Student: The target is a DUF3224 domain-containing protein from Gordonia: MSTSSTSRTHSVTATFQVTSWNEEKIYTTDDRTVEISGVTYPARGFSRADVAYSYQGDVTGTGTLAYLLTYIEGADAPTAGFEAFEGSIDGHEGSLVLRHNGFHNATGVHETVEIVEGLGTGGLAAMRGHAEIDLAGHSDDGYPITFHYTME

The starting design is a 94-residue minibinder: SDELARMRELIARLEELVRRFREAHNLPKPDGDAMAALLAEFQALSDEFRAILARRRARGEESPESEALEERREAFHFEVSLTLLHDHYFPPGQ

In silico complex, binder last:
Amino acid sequence: MSTSSTSRTHSVTATFQVTSWNEEKIYTTDDRTVEISGVTYPARGFSRADVAYSYQGDVTGTGTLAYLLTYIEGADAPTAGFEAFEGSIDGHEGSLVLRHNGFHNATGVHETVEIVEGLGTGGLAAMRGHAEIDLAGHSDDGYPITFHYTME
Amino acid sequence: SDELARMRELIARLEELVRRFREAHNLPKPDGDAMAALLAEFQALSDEFRAILARRRARGEESPESEALEERREAFHFEVSLTLLHDHYFPPGQ
């Protein structure tokens, strides 16, 4: 005997802000650097960063991201990481692991964010889905994110 | 050639746009509307440059000058990319 369920797809919106960023160079191909607002970046290579997020809106809580980011002149520069989220998504309270995969370029930061199945807790244990991050330009008020999810 | 002259003109315009983008970003309070407008114009001119370069490469018409111009476009692209990434790291008002 089989049972089937049809999960309704939901969409909720939030903003997030970086609350801390600690970056460590892992590899560079040369000694060239670029300075932006007093901060020095490698011209070619990749870094590890420990990043903290705060979420407001239909998503509330905090995230801790273990992040890898590349620096590449004139091309999409890949980024990747895992975020430990703790809080509430659309009223479902608990924790999740989110997989970030994307790149940065002259249009901004662009990532797909996926809920890692099997690592949710509490009200989030059955949640599956994804979000997109597209940080196209400067924002004073945090950055928008939309989560698309089902409850399984 | 007319294409190479246009590529030189586009690089000069991209350089000016990056300068203005940097100035708007470096204000005590960054001018986000100005940055967005400059970014849109930067993308349009960069796309035109890349289209010309792609057509020249398809015809086997690469030259030391056209490749040096592309290296300059790549550096401008990188500065804009890093500026936007930097703002993600250090949002205003932190």
């Amino acid at each position: 005997m089989s049972t089937s369920s049809t999960s309704r797809t939901h969409s909720v919106t939030a903003t997030f802000q970086v609350t801390s960023w600690n970056e460590e160079k892992i590899y560079t191909t040369d000694d060239r650097t670029v300075e932006i607002s007093g901060v020095t970046y490698p011209a070619r290579g990749f870094s590890r960063a420990d990043v903290a997020y705060s979420y407001q809106g239909d998503v509330t809580g905090t995230g801790t991201l273990a992040y890898l980011l590349t620096y590449i002149e004139g091309a999409d520069a890949p980024t990747a990481g895992f975020e430990a989220f703790e809080g509430s998504i659309d009223g479902h309270e608990g924790s999740l692991v989110l997989r970030h995969n994307g790149f940065h370029n002259a249009t901004g930061v662009h990532e797909t964010v996926e809920i890692v199945e099997g690592l949710g807790t509490g009200g989030l244990a059955a949640m599956r889905g994804h979000a997109e991050i597209d940080l196209a330009g400067h924002s004073d008020d945090g950055y928008p994110i939309t989560f698309h999810y089902t409850m399984e | 050639s007319d294409e190479l002259a246009r590529m030189r003109e586009l690089i000069a315009r991209l350089e000016e746009l990056v300068r203005r983008f940097r100035e708007a970003h470096n204000l005590p309070k960054p001018d986000g509307d100005a940055m967005a407008a400059l970014l849109a114009e930067f993308q349009a001119l960069s796309d035109e440059f890349r289209a010309i370069l792609a057509r020249r490469r398809a015809r086997g018409e690469e030259s030391p000058e056209s490749e040096a111009l592309e290296e300059r476009r790549e550096a401008f692209h990188f500065e804009v990319s890093l500026t936007l990434l930097h703002d993600h790291y250090f949002p205003p008002g932190q």

What does the site look like?

Tutor: Every structure and binding effect here is a prediction, and nothing comes from measurement. The binder's third helix lies across target strands bearing nonpolar and aromatic residues, including Trp21, Val34, Ile36, Tyr41 and Tyr71. Target loops around Gly74, Ala106 and His138 border this surface. Each mutant is compared with the template, meaning the best design so far.

Student: What does Leu82→Glu do?

Tutor: It ranks far worse. Leu82, on the third helix, nestles among target Val34, Ile36, Tyr41 and Tyr71, whereas the mutant has no reliable placement. Burying a carboxylate in that greasy patch is probably too costly.

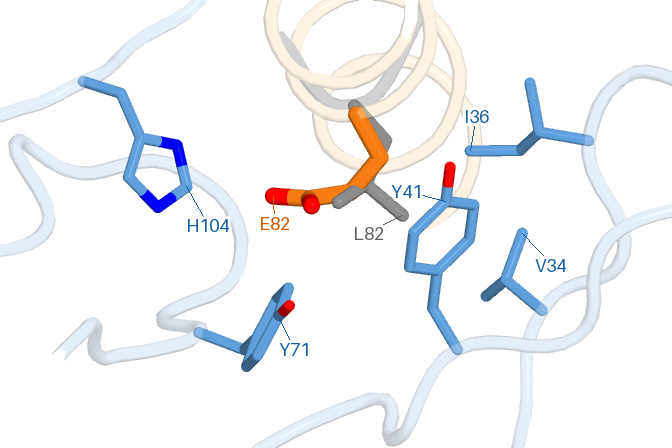
Leu82→Glu beside target Val34, Ile36, Tyr41 and Tyr71, with the old side chain gray, the new one orange and target residues blue. Only one of the repeated predictions is pictured each time, with dashes for its possible hydrogen bonds; the text follows the consensus of the predictions, so the two can differ.

Student: And His86→Tyr, one turn along?

Tutor: Predicted affinity is about the same, so histidine stays. His86 touches target Ile36, Ser37 and Val39 and hydrogen-bonds to Tyr41. Tyrosine only rests against Tyr41, but binder Asn26 gains a hydrogen bond to target Ser37, which may compensate.

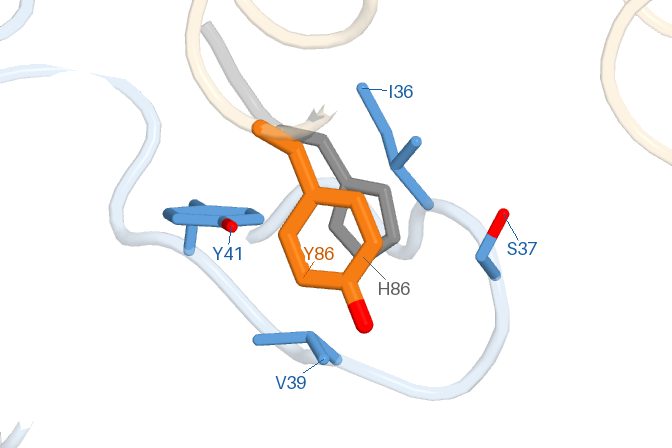
His86→Tyr with target Ile36, Ser37, Val39 and Tyr41.

Student: What about Leu82→Trp?

Tutor: Predicted affinity is far lower. Leucine's fit against the target strands gives way to an uncertain binding arrangement. Tryptophan is hydrophobic too, so its bulk or shape is the likely problem.

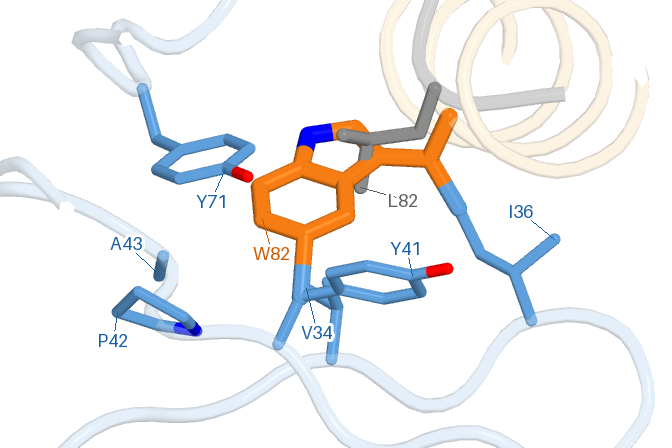
Leu82→Trp among target Val34, Ile36, Tyr41 and Tyr71.

Student: How does Thr83→Ser fare?

Tutor: It ranks about level and is set aside. Both residues only graze target Ile36 from the third helix, so threonine's methyl seems to matter little. Binder Tyr89 gains a contact with target Glu23, without evident benefit.

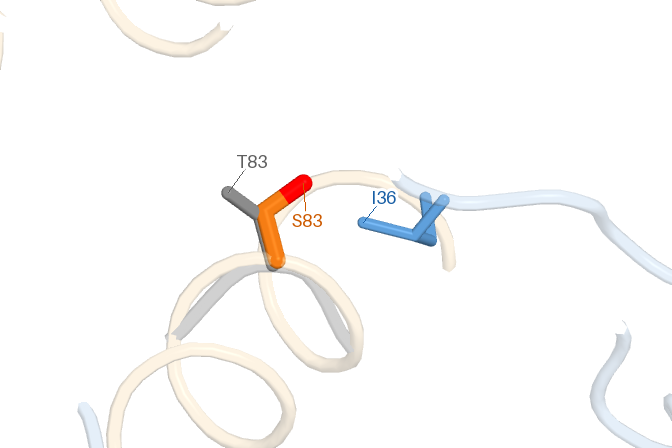
Thr83→Ser near target Ile36.

Student: And Glu74→Tyr, earlier in that helix?

Tutor: This is predicted to destabilize the complex greatly. Binder Glu74 lies against target Gly74, their backbones hydrogen-bonded, while the mutant cannot be placed with confidence. A rigid ring may be hard to accommodate so close to the loop.

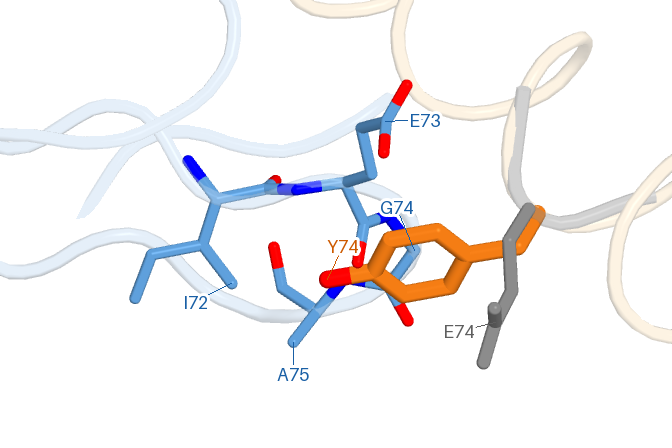
Glu74→Tyr overlaid on the template's pose, beside target Ile72, Glu73, Gly74 and Ala75.

Student: What happens with Leu82→Lys?

Tutor: The mutant ranks far worse, with no dependable pose to replace leucine's nonpolar contacts. Both charges and a large ring fare badly here, suggesting that the patch around target Val34 and Ile36 prefers a medium-sized hydrophobic group.

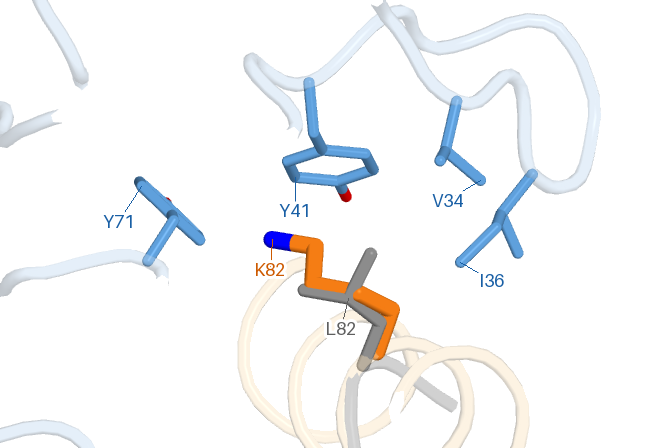
Leu82→Lys with target Val34, Ile36, Tyr41 and Tyr71.

Student: And Pro91→Phe, in the binder's tail?

Tutor: The ranking hardly moves, and proline stays. Proline touches target Val18, while phenylalanine meets target His138. Binder Met35, His77 and Leu84 lose contacts with target His138, Gly74 and Gly137, respectively, so gains and losses may cancel.

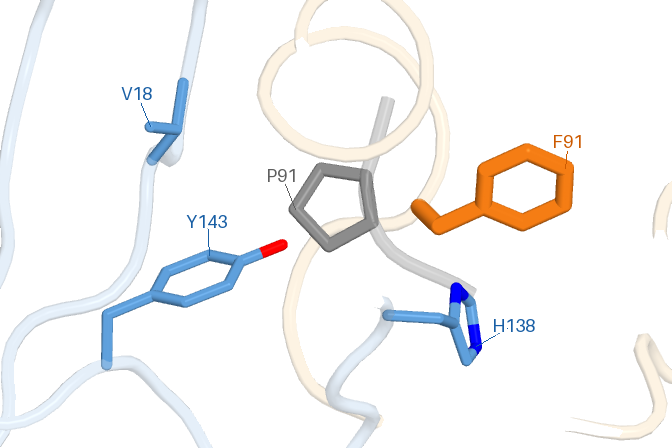
Pro91→Phe with target Val18, His138 and Tyr143.

Student: What does His86→Trp give?

Tutor: Much lower predicted affinity. Histidine fits beside target Ile36, Ser37 and Val39 while bonding to Tyr41, but the mutant has no trustworthy pose. Since tyrosine is tolerated, the fused rings may simply be too wide.

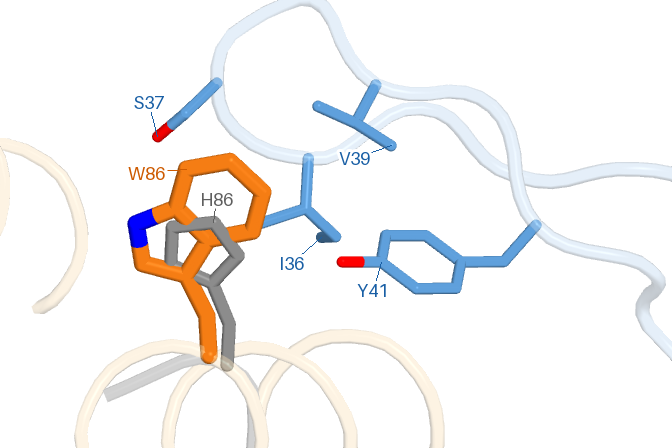
His86→Trp beside target Ile36, Ser37, Val39 and Tyr41.

Student: How about Tyr89→Lys, at the end of the third helix?

Tutor: It ranks far better and becomes the template. Tyrosine lies against target Trp21, Tyr41 and Leu69 and hydrogen-bonds to Tyr71. Lysine keeps these partners except Leu69 and adds a salt bridge to target Glu23. Its hydrocarbon stem can lie along the rings while its charged tip reaches the acid. That apparently outweighs the loss of a backbone hydrogen bond between binder Asp87 and target Tyr143.

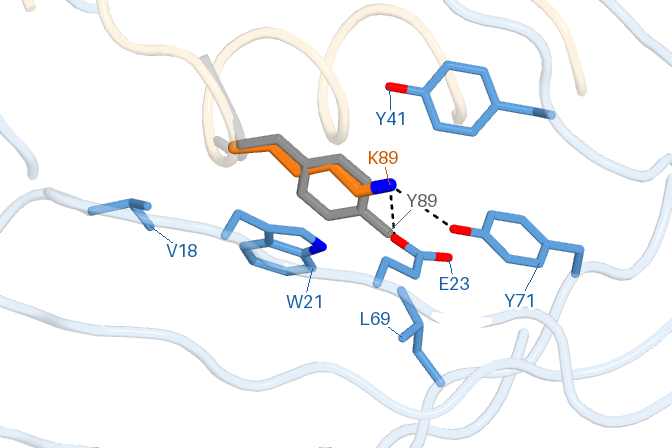
Tyr89→Lys with target Trp21, Glu23, Tyr41, Leu69 and Tyr71.

Student: On that template, what does His77→Tyr do?

Tutor: Predicted affinity is essentially unchanged, so His77 remains. From the third helix, either ring reaches target Gly74, Asn105 and Ala106, although tyrosine misses Ala75. These loops seem to accept both.

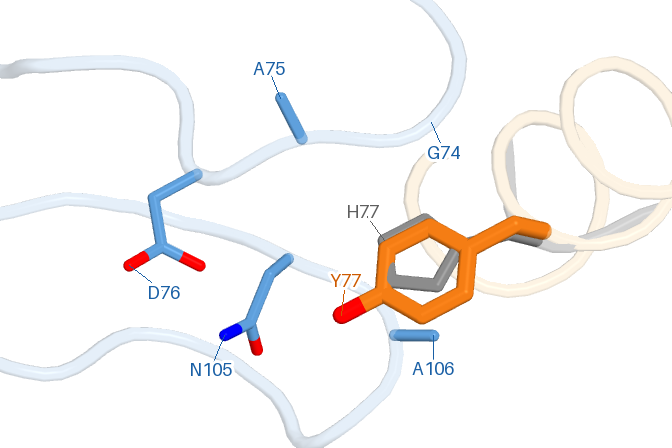
His77→Tyr near target Gly74, Ala75, Asn105 and Ala106.

Student: And Lys89→Phe?

Tutor: It ranks far worse. Phenylalanine retains only target Trp21, giving up the Tyr41 contact, the Tyr71 hydrogen bond and the Glu23 salt bridge. A plain ring probably leaves those polar groups poorly satisfied.

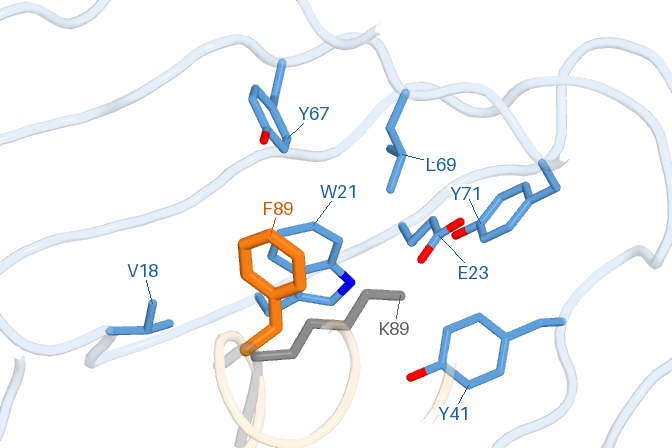
Lys89→Phe among target Trp21, Glu23, Tyr41 and Tyr71.

Student: What about Lys89→Gln?

Tutor: Predicted affinity is lower, so lysine stays. Glutamine still lies along target Trp21 and Tyr41 and hydrogen-bonds to Tyr41 in place of Tyr71, while binder Phe90 picks up target Val39. The salt bridge is gone, however. A flexible polar chain seems to do part of lysine's job, with positive charge supplying more.

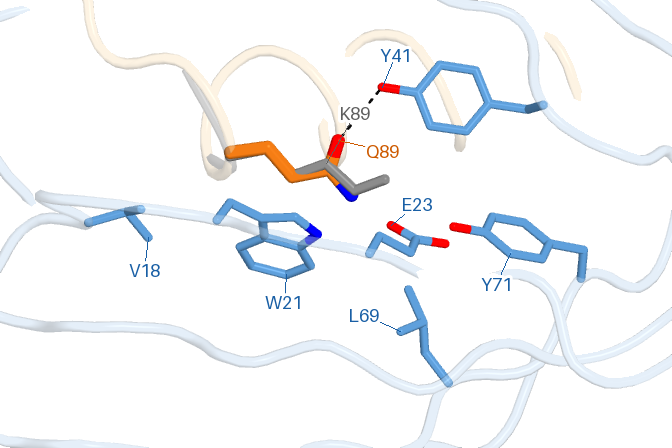
Lys89→Gln beside target Trp21, Glu23, Tyr41 and Tyr71.

Student: How does His86→Arg compare?

Tutor: It is predicted to destabilize the complex severely. Arginine keeps target Ser37 and Val39 but loses Ile36 and Tyr41, hydrogen bond included. Binder Lys89 also leaves target Tyr41, though binder Glu79 gains target Ile36. Histidine and tyrosine both sit against Tyr41, so a single ring may suit this spot.

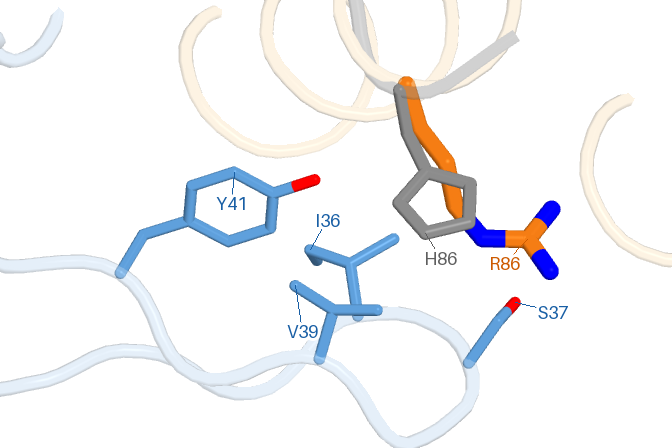
His86→Arg with target Ile36, Ser37, Val39 and Tyr41.

Student: And Ser81→Val?

Tutor: This mutant ranks far worse. Ser81, on the third helix, hydrogen-bonds to target His104 and the backbone of Asn105. Valine touches target Asn105 and Ala106 but makes neither bond, and binder His77 and Phe78 lose some target contacts too. Its branched side chain may crowd the loop and shift the helix.

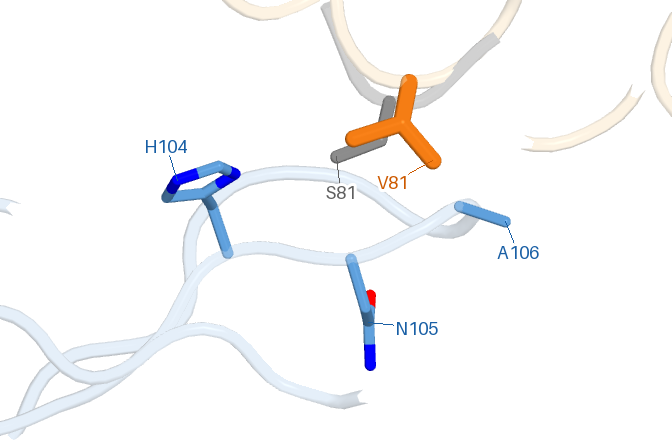
Ser81→Val against target His104, Asn105 and Ala106.

Student: What comes of His88→Tyr?

Tutor: Predicted affinity is higher, and Tyr88 joins Lys89 in the template. Near the helix end, histidine contacts target Phe16, Val18, Trp21 and Leu135. Tyrosine keeps those, extends to target Tyr53, Val109 and Tyr143, and hydrogen-bonds to Tyr53. It appears to fill a largely nonpolar pocket more completely while finding a partner for its hydroxyl.

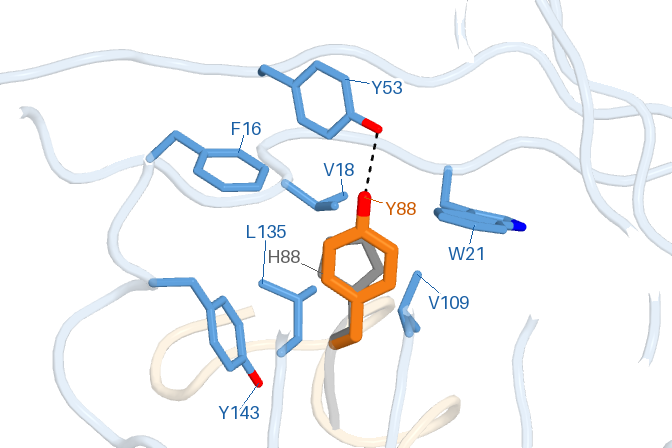
His88→Tyr among target Phe16, Val18, Trp21, Tyr53, Val109, Leu135 and Tyr143.

Student: And Glu74→Met?

Tutor: It ranks about the same, so glutamate stays. Both residues lie against target Glu73 and Gly74, though the mutant lacks the backbone hydrogen bond. Neither that bond nor the charge looks essential, which points to shape as tyrosine's difficulty here.

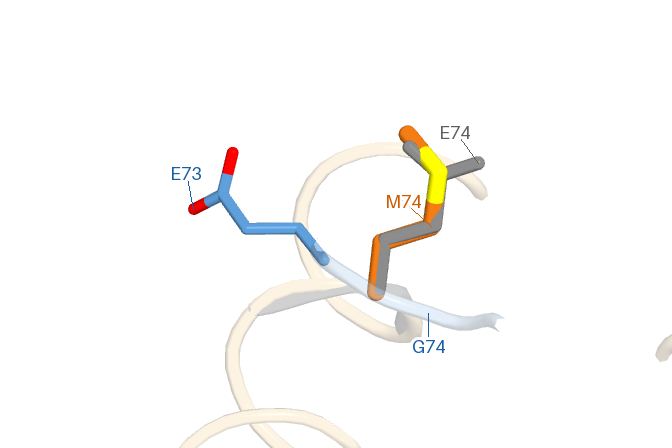
Glu74→Met beside target Glu73 and Gly74.

Student: What does Phe78→Lys do?

Tutor: Predicted affinity barely changes, and Phe78 is retained. This third-helix ring covers target Val34, Ala43, Tyr71, Ile72 and Glu73. Lysine keeps Val34 and forms a salt bridge with Glu73, perhaps offsetting the lost packing and the like charge of nearby target Arg32. The binder's second helix gains contacts, while its Pro92 leaves target Asp140 and its Ser81 loses its hydrogen bonds. Those bonds alone therefore may not explain the effect of valine at 81.

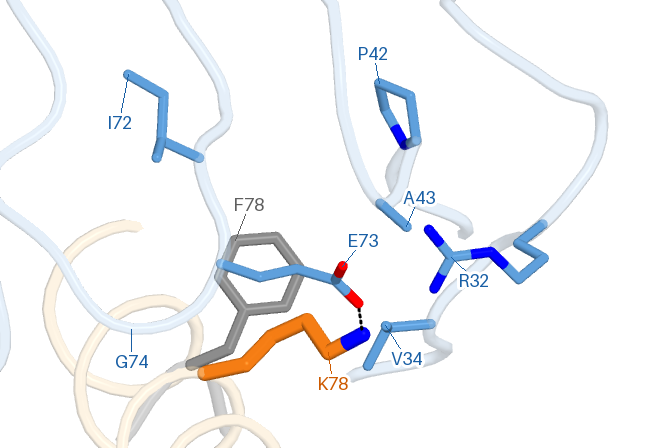
Phe78→Lys with target Arg32, Val34, Ala43, Ile72 and Glu73.

Student: And Leu39→Gly, on the second helix?

Tutor: It is predicted to stabilize the complex and enters the template. Leucine only brushes target Ala106 and Gly137, and glycine scarcely reaches Ala106 and Thr107. Binder Ala36, Phe42 and Gln43 gain contacts with target Ala136, Ala106 and Asn105, respectively. Meanwhile, binder His77 loses packing with target Ala106, binder His86 with target Tyr41, and binder Lys89 loses its bond to target Tyr71. Removing bulk may let the second helix settle closer, but glycine usually weakens helices, and these mixed changes leave the cause uncertain.

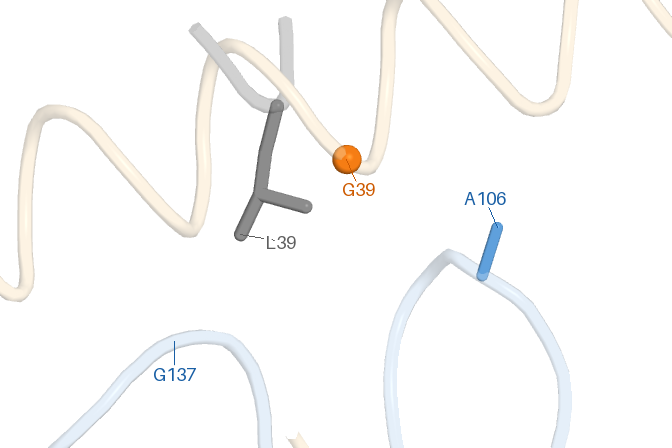
Leu39→Gly near target Ala106 and Gly137.

Student: Which design ranks best overall?

Tutor: The one carrying Leu39→Gly + His88→Tyr + Tyr89→Lys, which ranks far better than the start and has a confidently predicted interface. Its sequence is: SDELARMRELIARLEELVRRFREAHNLPKPDGDAMAALGAEFQALSDEFRAILARRRARGEESPESEALEERREAFHFEVSLTLLHDYKFPPGQ

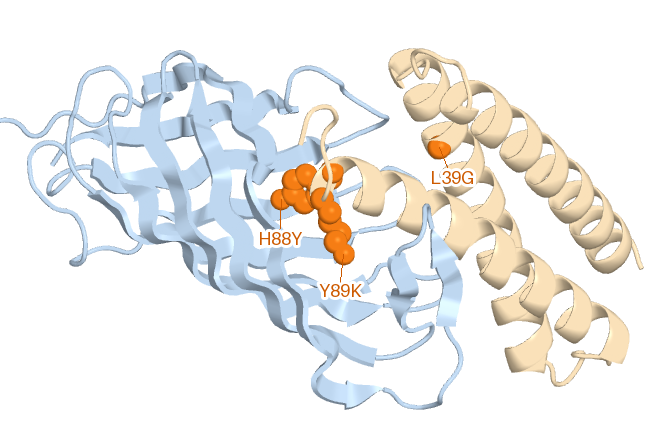
The whole final complex, with the target pale blue, the binder pale orange and the side chains that differ from the start as orange spheres.

Student: So what does this target want from a binder?

Tutor: The predictions favor a helix laid across the target's strands, with binder positions 81, 82, 86, 88 and 89 carrying the interface. They favor a small polar serine at 81 beside target His104, leucine at 82 in the nonpolar patch, and histidine or tyrosine at 86. At 88 they prefer a tyrosine that fills the pocket and bonds to target Tyr53, and at 89 a lysine that passes target Trp21 to reach Glu23. On the neighboring helix, glycine ranks above leucine at 39.

Binder positions 77, 78, 83 and 91 tolerate the mutations tried, as 74 tolerates methionine, with no predicted gain. The choices to avoid are charge or tryptophan at 82, valine at 81, tryptophan or arginine at 86, tyrosine at 74, and uncharged replacements for Lys89, especially aromatic ones.